Scientist: The target is an AraC effector-binding domain-containing protein from Actinomycetes.

Target sequence: MTTSAPPQLITTTATTTAVVRGVVAMAELPAFYDRVFGTLPGVLAAQGVEVTGPAFGLYRGIPAETVDLEVGFPTDRPVADDGEVTAGGLPAGRVARAVHSGSFDGLGPAWQDLAGWIAGQGLRPGDTFWEVYLTEPSPEMDPRDLRTELNWVVS

Starting minibinder: SNMFWSIKGALFMLMFYDLFIKNSVEKSKKFLLIFLDALERYFPEEMNDEKREELERLKEMVDRATSHSDVDRAERRIKNLFKRLKEAARRR

Co-folded model of the target and the binder:
């Protein structure tokens, strides 16, 4: 397992996004991601909305058999509604952030480490957290070269 | 069809389990059965007869579990099956 950069506490500003939001059964997560990433770029291109950063998945609340999530991209301006596609946002405020370097196999431990760090700082984790996929996965890429930014709203 | 998202989905389920479920034997058993069903749906091309038989044996192992130690053993074997499914999917 590759090492992650140390966590930090940052203050973020609101970020405009284009997303699909759903309350999705956990078993359907891969299909949801595939559908969003298969659909969203075309909608953005058709509207002339520019992607301004990497893809992300944002989760609200504590997952159960379903998860409440938004999957999409940050954008230069709000997308107009088109089918499932809608404008959203990444939260402003205090955020605990870490970067995981390595395959997705290490994401679980990385989230556990970030949760432990939040507690050790005397902070309370909020109900919103998100992953930013800093590297675009492809079949040619060594999974060990992936980088994923982990973000958790705190108070 | 994008195997990166199947792997990501399964890893998210395991992260959720580790963070929020593991403290309860009964919740763990329910979740692990859901996870086994998800593996079958996420990796249909990689799920050969041998792995399907293993998956069914793991469901029985989960059903029989009554202690955290029982659940931990089942979990380790379930994670091993998932690892082999990931390896098979990455070769495609």
């Amino acid at each position: 397992m590759t090492t992650s950069a140390p966590p930090q506490l940052i203050t973020t500003t609101a970020t405009t996004t284009a997303v699909v939001r759903g309350v999705v059964a956990m078993a359907e997560l891969p299909a949801f991601y595939d559908r969003v990433f298969g659909t969203l770029p075309g909608v953005l291109a058709a509207q002339g909305v520019e992607v301004t950063g990497p893809a992300f998945g944002l989760y609200r609340g504590i997952p159960a058999e379903t998860v409440d999530l938004e999957v999409g991209f940050p954008t230069d301006r709000p997308v107009a509604d088109d089918g499932e596609v809608t404008a959203g946002g990444l939260p402003a405020g205090r955020v605990a952030r870490a970067v995981h370097s390595g395959s997705f196999d290490g994401l679980g431990p990385a989230w556990q480490d970030l949760a432990g760090w939040i507690a050790g700082q005397g902070l309370r984790p909020g109900d919103t957290f998100w992953e930013v996929y800093l590297t675009e996965p492809s079949p040619e890429m060594d999974p060990r070269d992936l980088r994923t930014e982990l973000n958790w709203v705190v108070s | 069809s994008n195997m990166f998202w199947s792997i990501k989905g399964a890893l998210f389920m395991l992260m959720f389990y580790d963070l929020f479920i593991k403290n309860s034997v009964e919740k763990s058993k329910k979740f692990l059965l859901i996870f086994l069903d998800a593996l079958e749906r996420y990796f249909p091309e990689e799920m050969n007869d041998e792995k399907r038989e293993e998956l069914e044996r793991l469901k029985e192992m989960v059903d029989r579990a009554t202690s955290h130690s029982d659940v931990d053993r089942a979990e380790r074997r379930i994670k091993n099956l998932f690892k082999r499914l990931k390896e098979a999917a990455r070769r495609r």

All structures and binding outcomes here are predicted by computation, and none is measured.

The first variant is F16D, in the binder's first helix. What happens?

Colleague: F16 rests against the target's M26, I62 and P63. The predicted effect is negative, and the binder can no longer be placed reliably. Aspartate probably fails because it puts a charge where a ring covered nonpolar side chains.

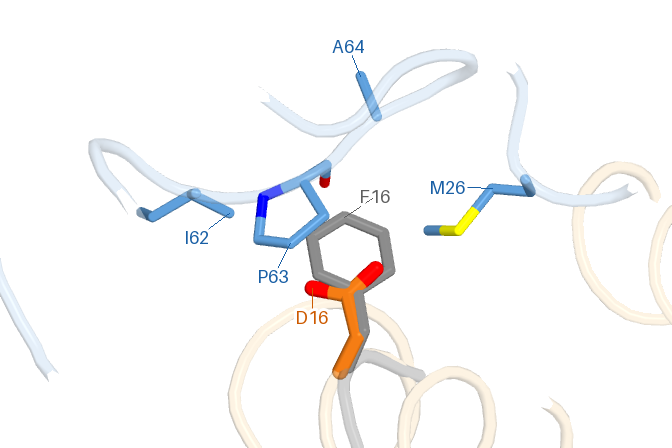
F16D near target M26, I62, P63 and A64, with the old side chain gray, the new one orange and target residues blue. In every panel, a dashed line is a polar contact in that particular model; a bond that most other predictions lack is treated as absent in the text.

Scientist: What about L19Y, one turn along?

Colleague: L19 touches target Q112. Tyrosine has a neutral predicted effect, so the starting design remains the running best. It keeps that contact and adds a hydrogen bond to Q112, which apparently brings little net benefit.

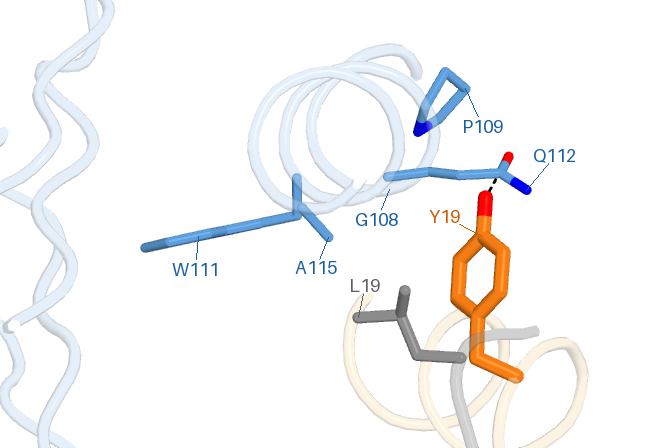
L19Y beside target G108, W111 and Q112.

Scientist: And M15L?

Colleague: M15 lies against target G108 and W111. The prediction is essentially unchanged, and the mutation is not kept. Leucine reaches the same two residues, so it seems to act much like the similarly sized methionine.

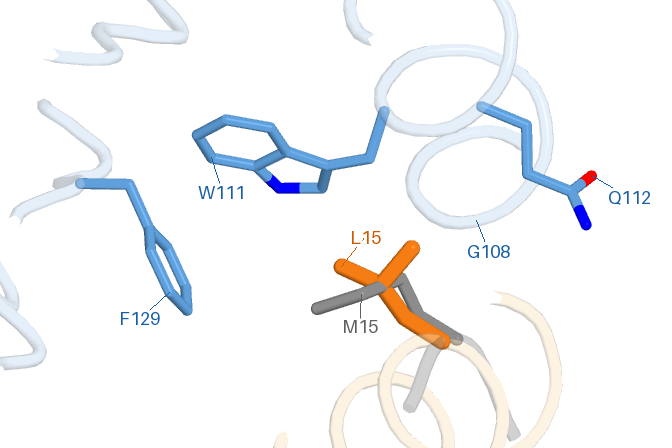
M15L with target G108, W111, Q112 and F129.

Scientist: How does F31L fare, in the second helix?

Colleague: F31 contacts target M26. Here the predicted effect is negative, with no dependable bound arrangement. Leucine is still hydrophobic, so the ring's size or shape may matter, either for covering M26 or for bracing the binder's helices.

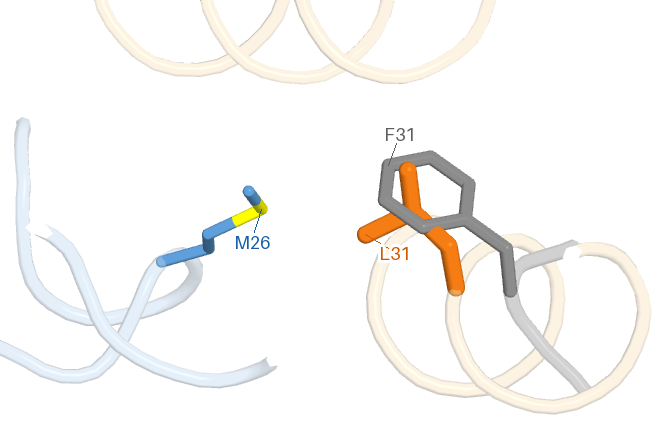
F31L next to target M26.

Scientist: What does the same swap do at the start of the first helix, F4L?

Colleague: F4 lies along the target loop of P137, S138 and P139. This one comes out neutral and is left behind. Leucine holds only P137, suggesting that the ring's wider reach along the loop is dispensable.

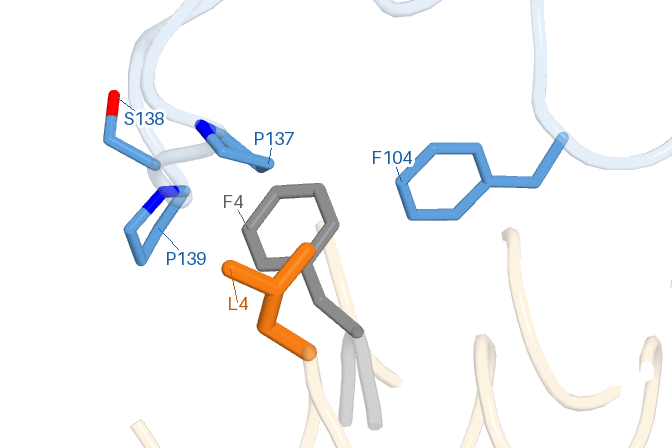
F4L by target F104, P137, S138 and P139.

Scientist: Y42F removes a hydroxyl. What follows?

Colleague: Y42, in the second helix, hydrogen-bonds to the backbone of target M26 and touches A27 and P30. The mutation has a negative predicted effect, leaving the binder's placement uncertain. Phenylalanine cannot make that bond, so the hydroxyl may help locate the binder on this target helix.

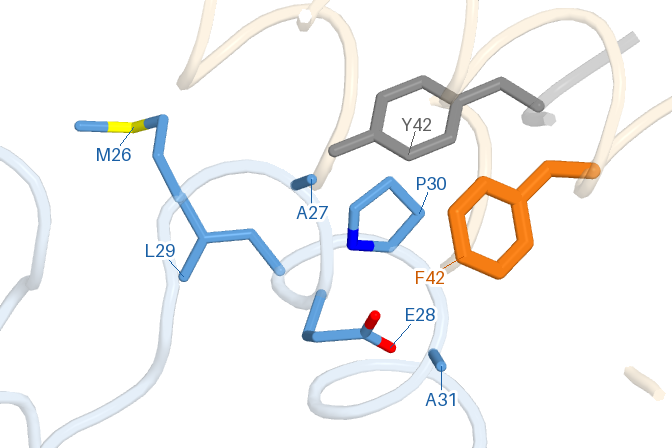
Y42F alongside target residues M26 through A31.

Scientist: Back in the first helix, what about F12Q?

Colleague: F12 sits among target L29, Y59 and V67. The predicted effect is strongly positive, and this variant becomes the running best. Glutamine hydrogen-bonds to Y59, while binder F16 gains contact with target V67 and binder L19 with target W111. A slimmer, polar side chain probably suits a spot bordered by Y59 and the target's charged E131, and may let its neighbours settle in.

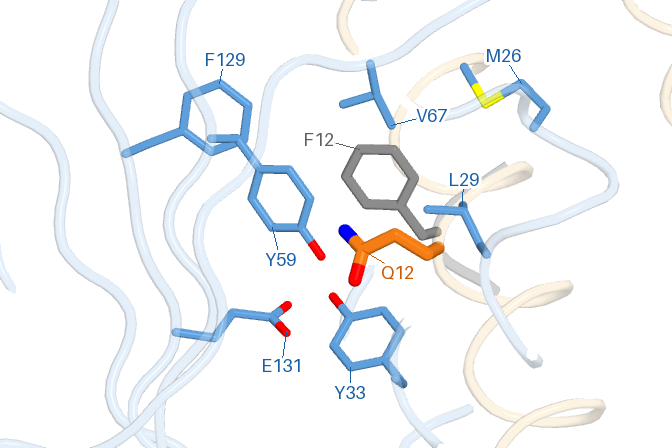
F12Q among target L29, Y59, V67 and E131.

Scientist: With Q12 in place, what does F16V do?

Colleague: F16 now meets target M26, Y59, P63, V67 and F129. Valine's predicted effect is negative. It retains only M26 and P63, so it appears too short to fill this largely hydrophobic pocket.

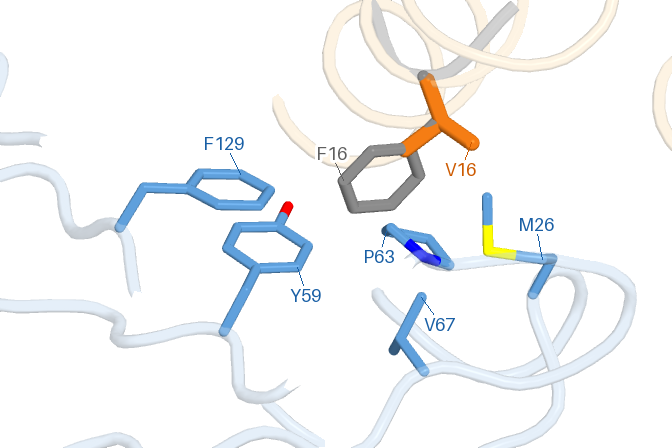
F16V with target M26, Y59, P63, V67 and F129.

Scientist: And K30H, in the second helix?

Colleague: K30 forms a salt bridge with target E65. No real change is predicted, so lysine stays. Histidine touches E65 and hydrogen-bonds to it, perhaps trading one polar interaction for a comparable one.

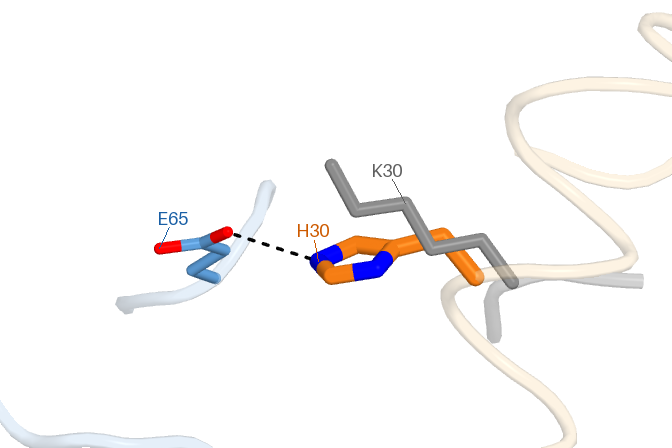
K30H beside target E65.

Scientist: What about D70E, in the fourth helix?

Colleague: D70 has no consistent partner on the target. The predicted effect is neutral, and the running best stands. Glutamate finds no partner either and preserves the charge, which may explain the result, although binder R41 picks up a contact with target A27.

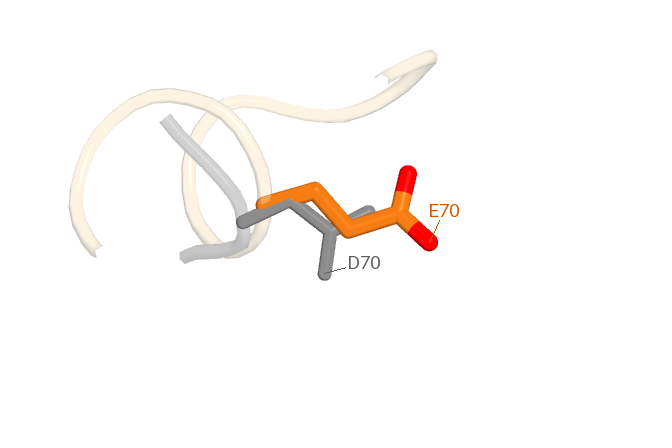
D70E, with no target residue near enough to draw.

Scientist: How does F20E turn out?

Colleague: F20, in the first helix, nestles against target I62, P63, F129 and W152. The effect is predicted to be negative. Glutamate still reaches I62 and P63 but loses both aromatic partners, and binder L19 also loses W152. A carboxylate is probably a poor match for this cluster of rings.

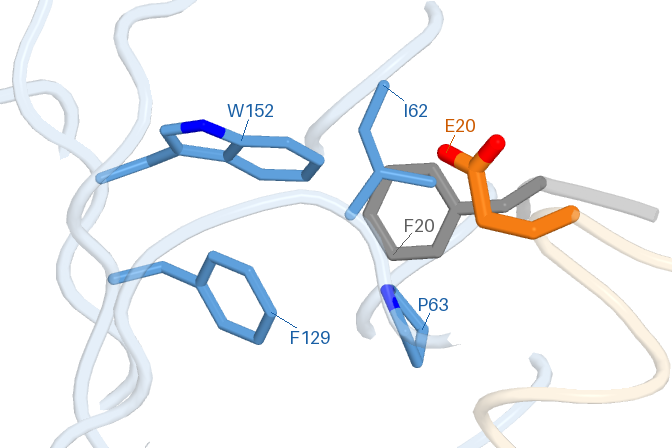
F20E near target I62, P63, F129 and W152.

Scientist: What happens with M15A?

Colleague: M15 still leans on target G108 and W111. Alanine has a positive predicted effect and joins Q12 in the running best. It only grazes G108, but binder K8 gains a hydrogen bond to target Y133, and binder M13 and F16 reach target A27 and L29, respectively. Since leucine made no difference earlier, shedding bulk may be what lets the helix sit better. The hydrogen bonds from binder Q12 to target Y59 and binder Y42 to target M26 disappear, so neither particular pairing seems essential.

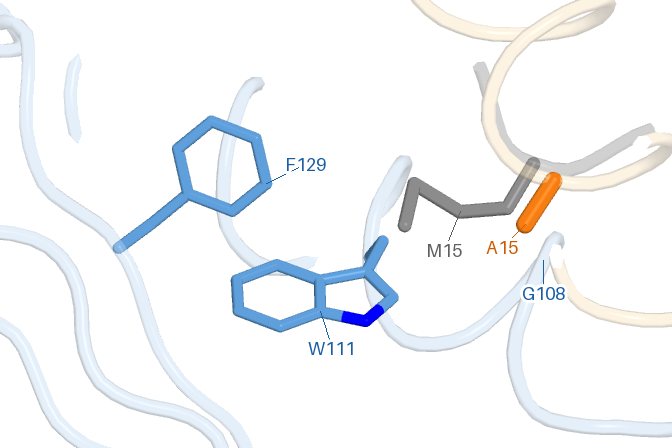
M15A beside target G108, W111 and F129.

Scientist: And F31R on that background?

Colleague: F31 now only brushes target M26. The predicted effect is strongly negative, and no credible complex emerges. So slight a contact does not explain this. With leucine also unfavorable, the ring may be supporting the binder's own structure.

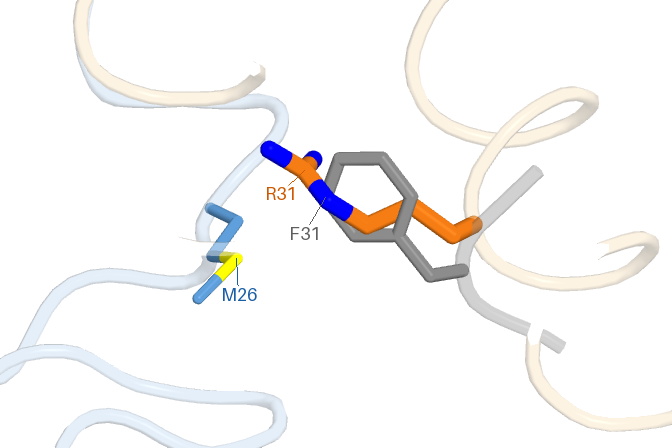
F31R next to target M26.

Scientist: What if position 12 returns to phenylalanine, Q12F?

Colleague: Q12 is touching target L29 and Y59. The reversal has a large negative predicted effect. The ring contacts target M26, Y59, P63 and F129, and binder W5 and K8 change some partners. Binder F16 uses those same four target residues, so the two rings may compete for room. A side chain can touch more of the target and still make a poorer design.

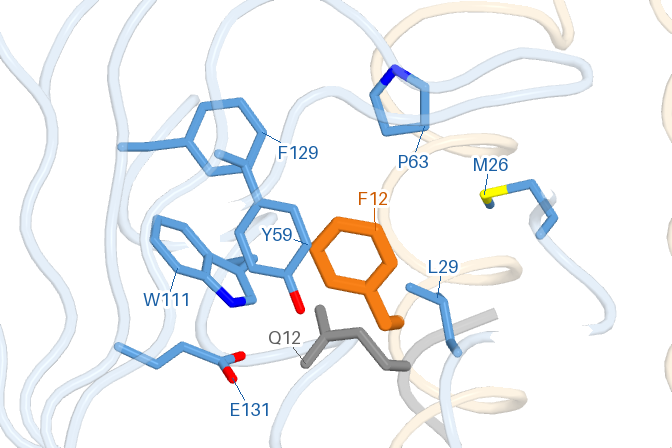
Q12F among target M26, L29, Y59, P63 and F129.

Scientist: How does F16D behave now that Q12 and A15 are present?

Colleague: F16 is surrounded by target M26, L29, Y59, P63 and F129. The predicted effect is strongly negative, with no trustworthy binding geometry. Together with the valine result, this suggests that the pocket needs a large nonpolar group and tolerates buried charge badly.

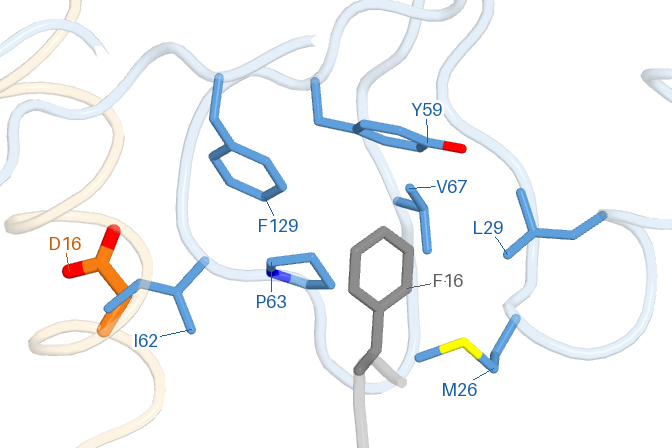
F16D laid onto the earlier design's pose, near target M26, L29, Y59, P63 and F129.

Scientist: What about R41H, in the second helix?

Colleague: R41 makes a salt bridge with target E28. The outcome is neutral in the prediction, and arginine is retained. Histidine makes no lasting target contact, so the bridge probably contributes little, as is common for charge pairs exposed to water.

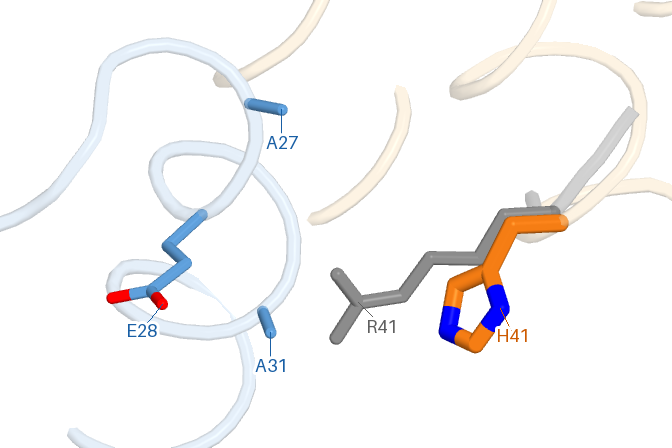
R41H by target A27, E28 and A31.

Scientist: And L11D, in the first helix?

Colleague: L11 contacts target F104 and D105. The predicted effect is positive, so D11 enters the running best. Aspartate keeps only F104, and the salt bridge from binder K86 to D105 is lost. Meanwhile binder F4, W5 and S6 gain target L146, P137 and P30, respectively. A small shift of the helix may be responsible, since aspartate's own contacts do not explain the gain.

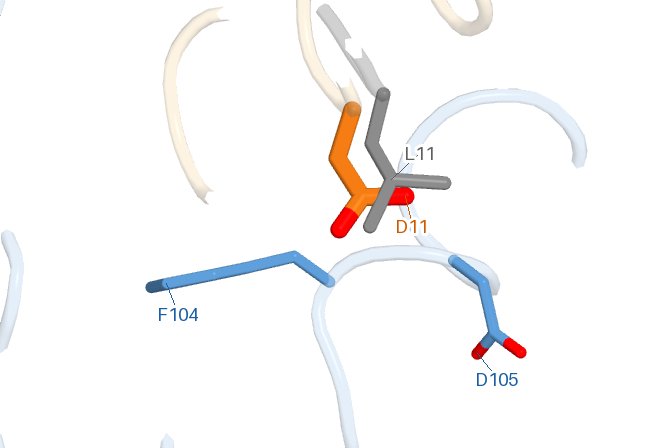
L11D beside target F104 and D105.

Scientist: What does I34V do?

Colleague: I34, in the second helix, makes only glancing contact with target A27. The predicted effect is neutral, and isoleucine stays. Valine skims A27 just as lightly, so the missing methyl group seems unimportant at this edge of the interface.

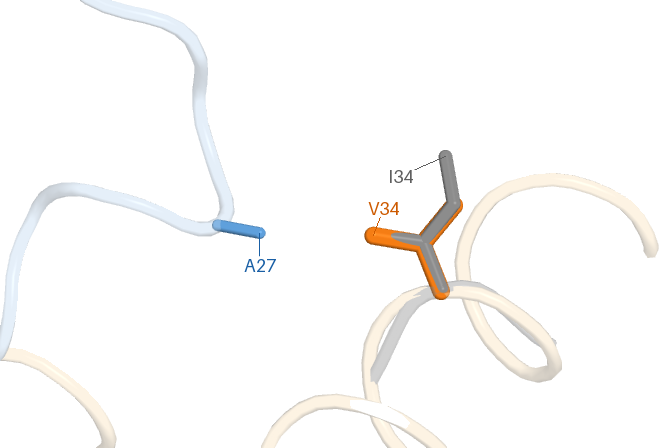
I34V near target A27.

Scientist: Which design is best overall?

Colleague: The one carrying L11D+F12Q+M15A, which is predicted to be far better than the starting design.

Its sequence is: SNMFWSIKGADQMLAFYDLFIKNSVEKSKKFLLIFLDALERYFPEEMNDEKREELERLKEMVDRATSHSDVDRAERRIKNLFKRLKEAARRR

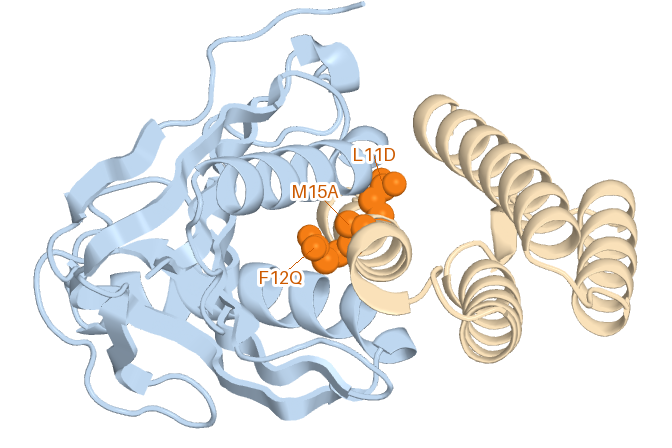
The whole final complex, with the target pale blue, the binder pale orange and the side chains that differ from the start as orange spheres.

Scientist: So what does this target want from a binder?

Colleague: The predictions favor an interface carried by the binder's first helix, with large aromatic side chains at positions 16 and 20. In the best design, F16 fills the pocket lined by target M26, L29, Y59, P63, V67 and F129, while F20 covers target I62, P63, F129 and W152. Toward the helix's other end, binder W5 meets target Y33, F37 and Y133, and binder K8 forms a salt bridge with target E131, though no variant tests those two positions.

Between these, smaller or more polar residues are favored: aspartate at 11 beside target F104, glutamine at 12, now hydrogen-bonded to target E131, and alanine at 15 against target L107. On the second helix, the predictions favor phenylalanine at 31, next to target M26, and tyrosine at 42, which now hydrogen-bonds to the backbone of target A27.

They argue against the charged replacements tried at binder positions 16, 20 and 31, smaller hydrophobic residues at 16 or 31, phenylalanine at 12, and removing the hydroxyl at 42. Positions 4, 19, 30, 34, 41 and 70 each tolerate the one substitution tried. Overall, predicted binding seems to depend more on filling the hydrophobic pockets without crowding the first helix than on adding polar contacts around the rim.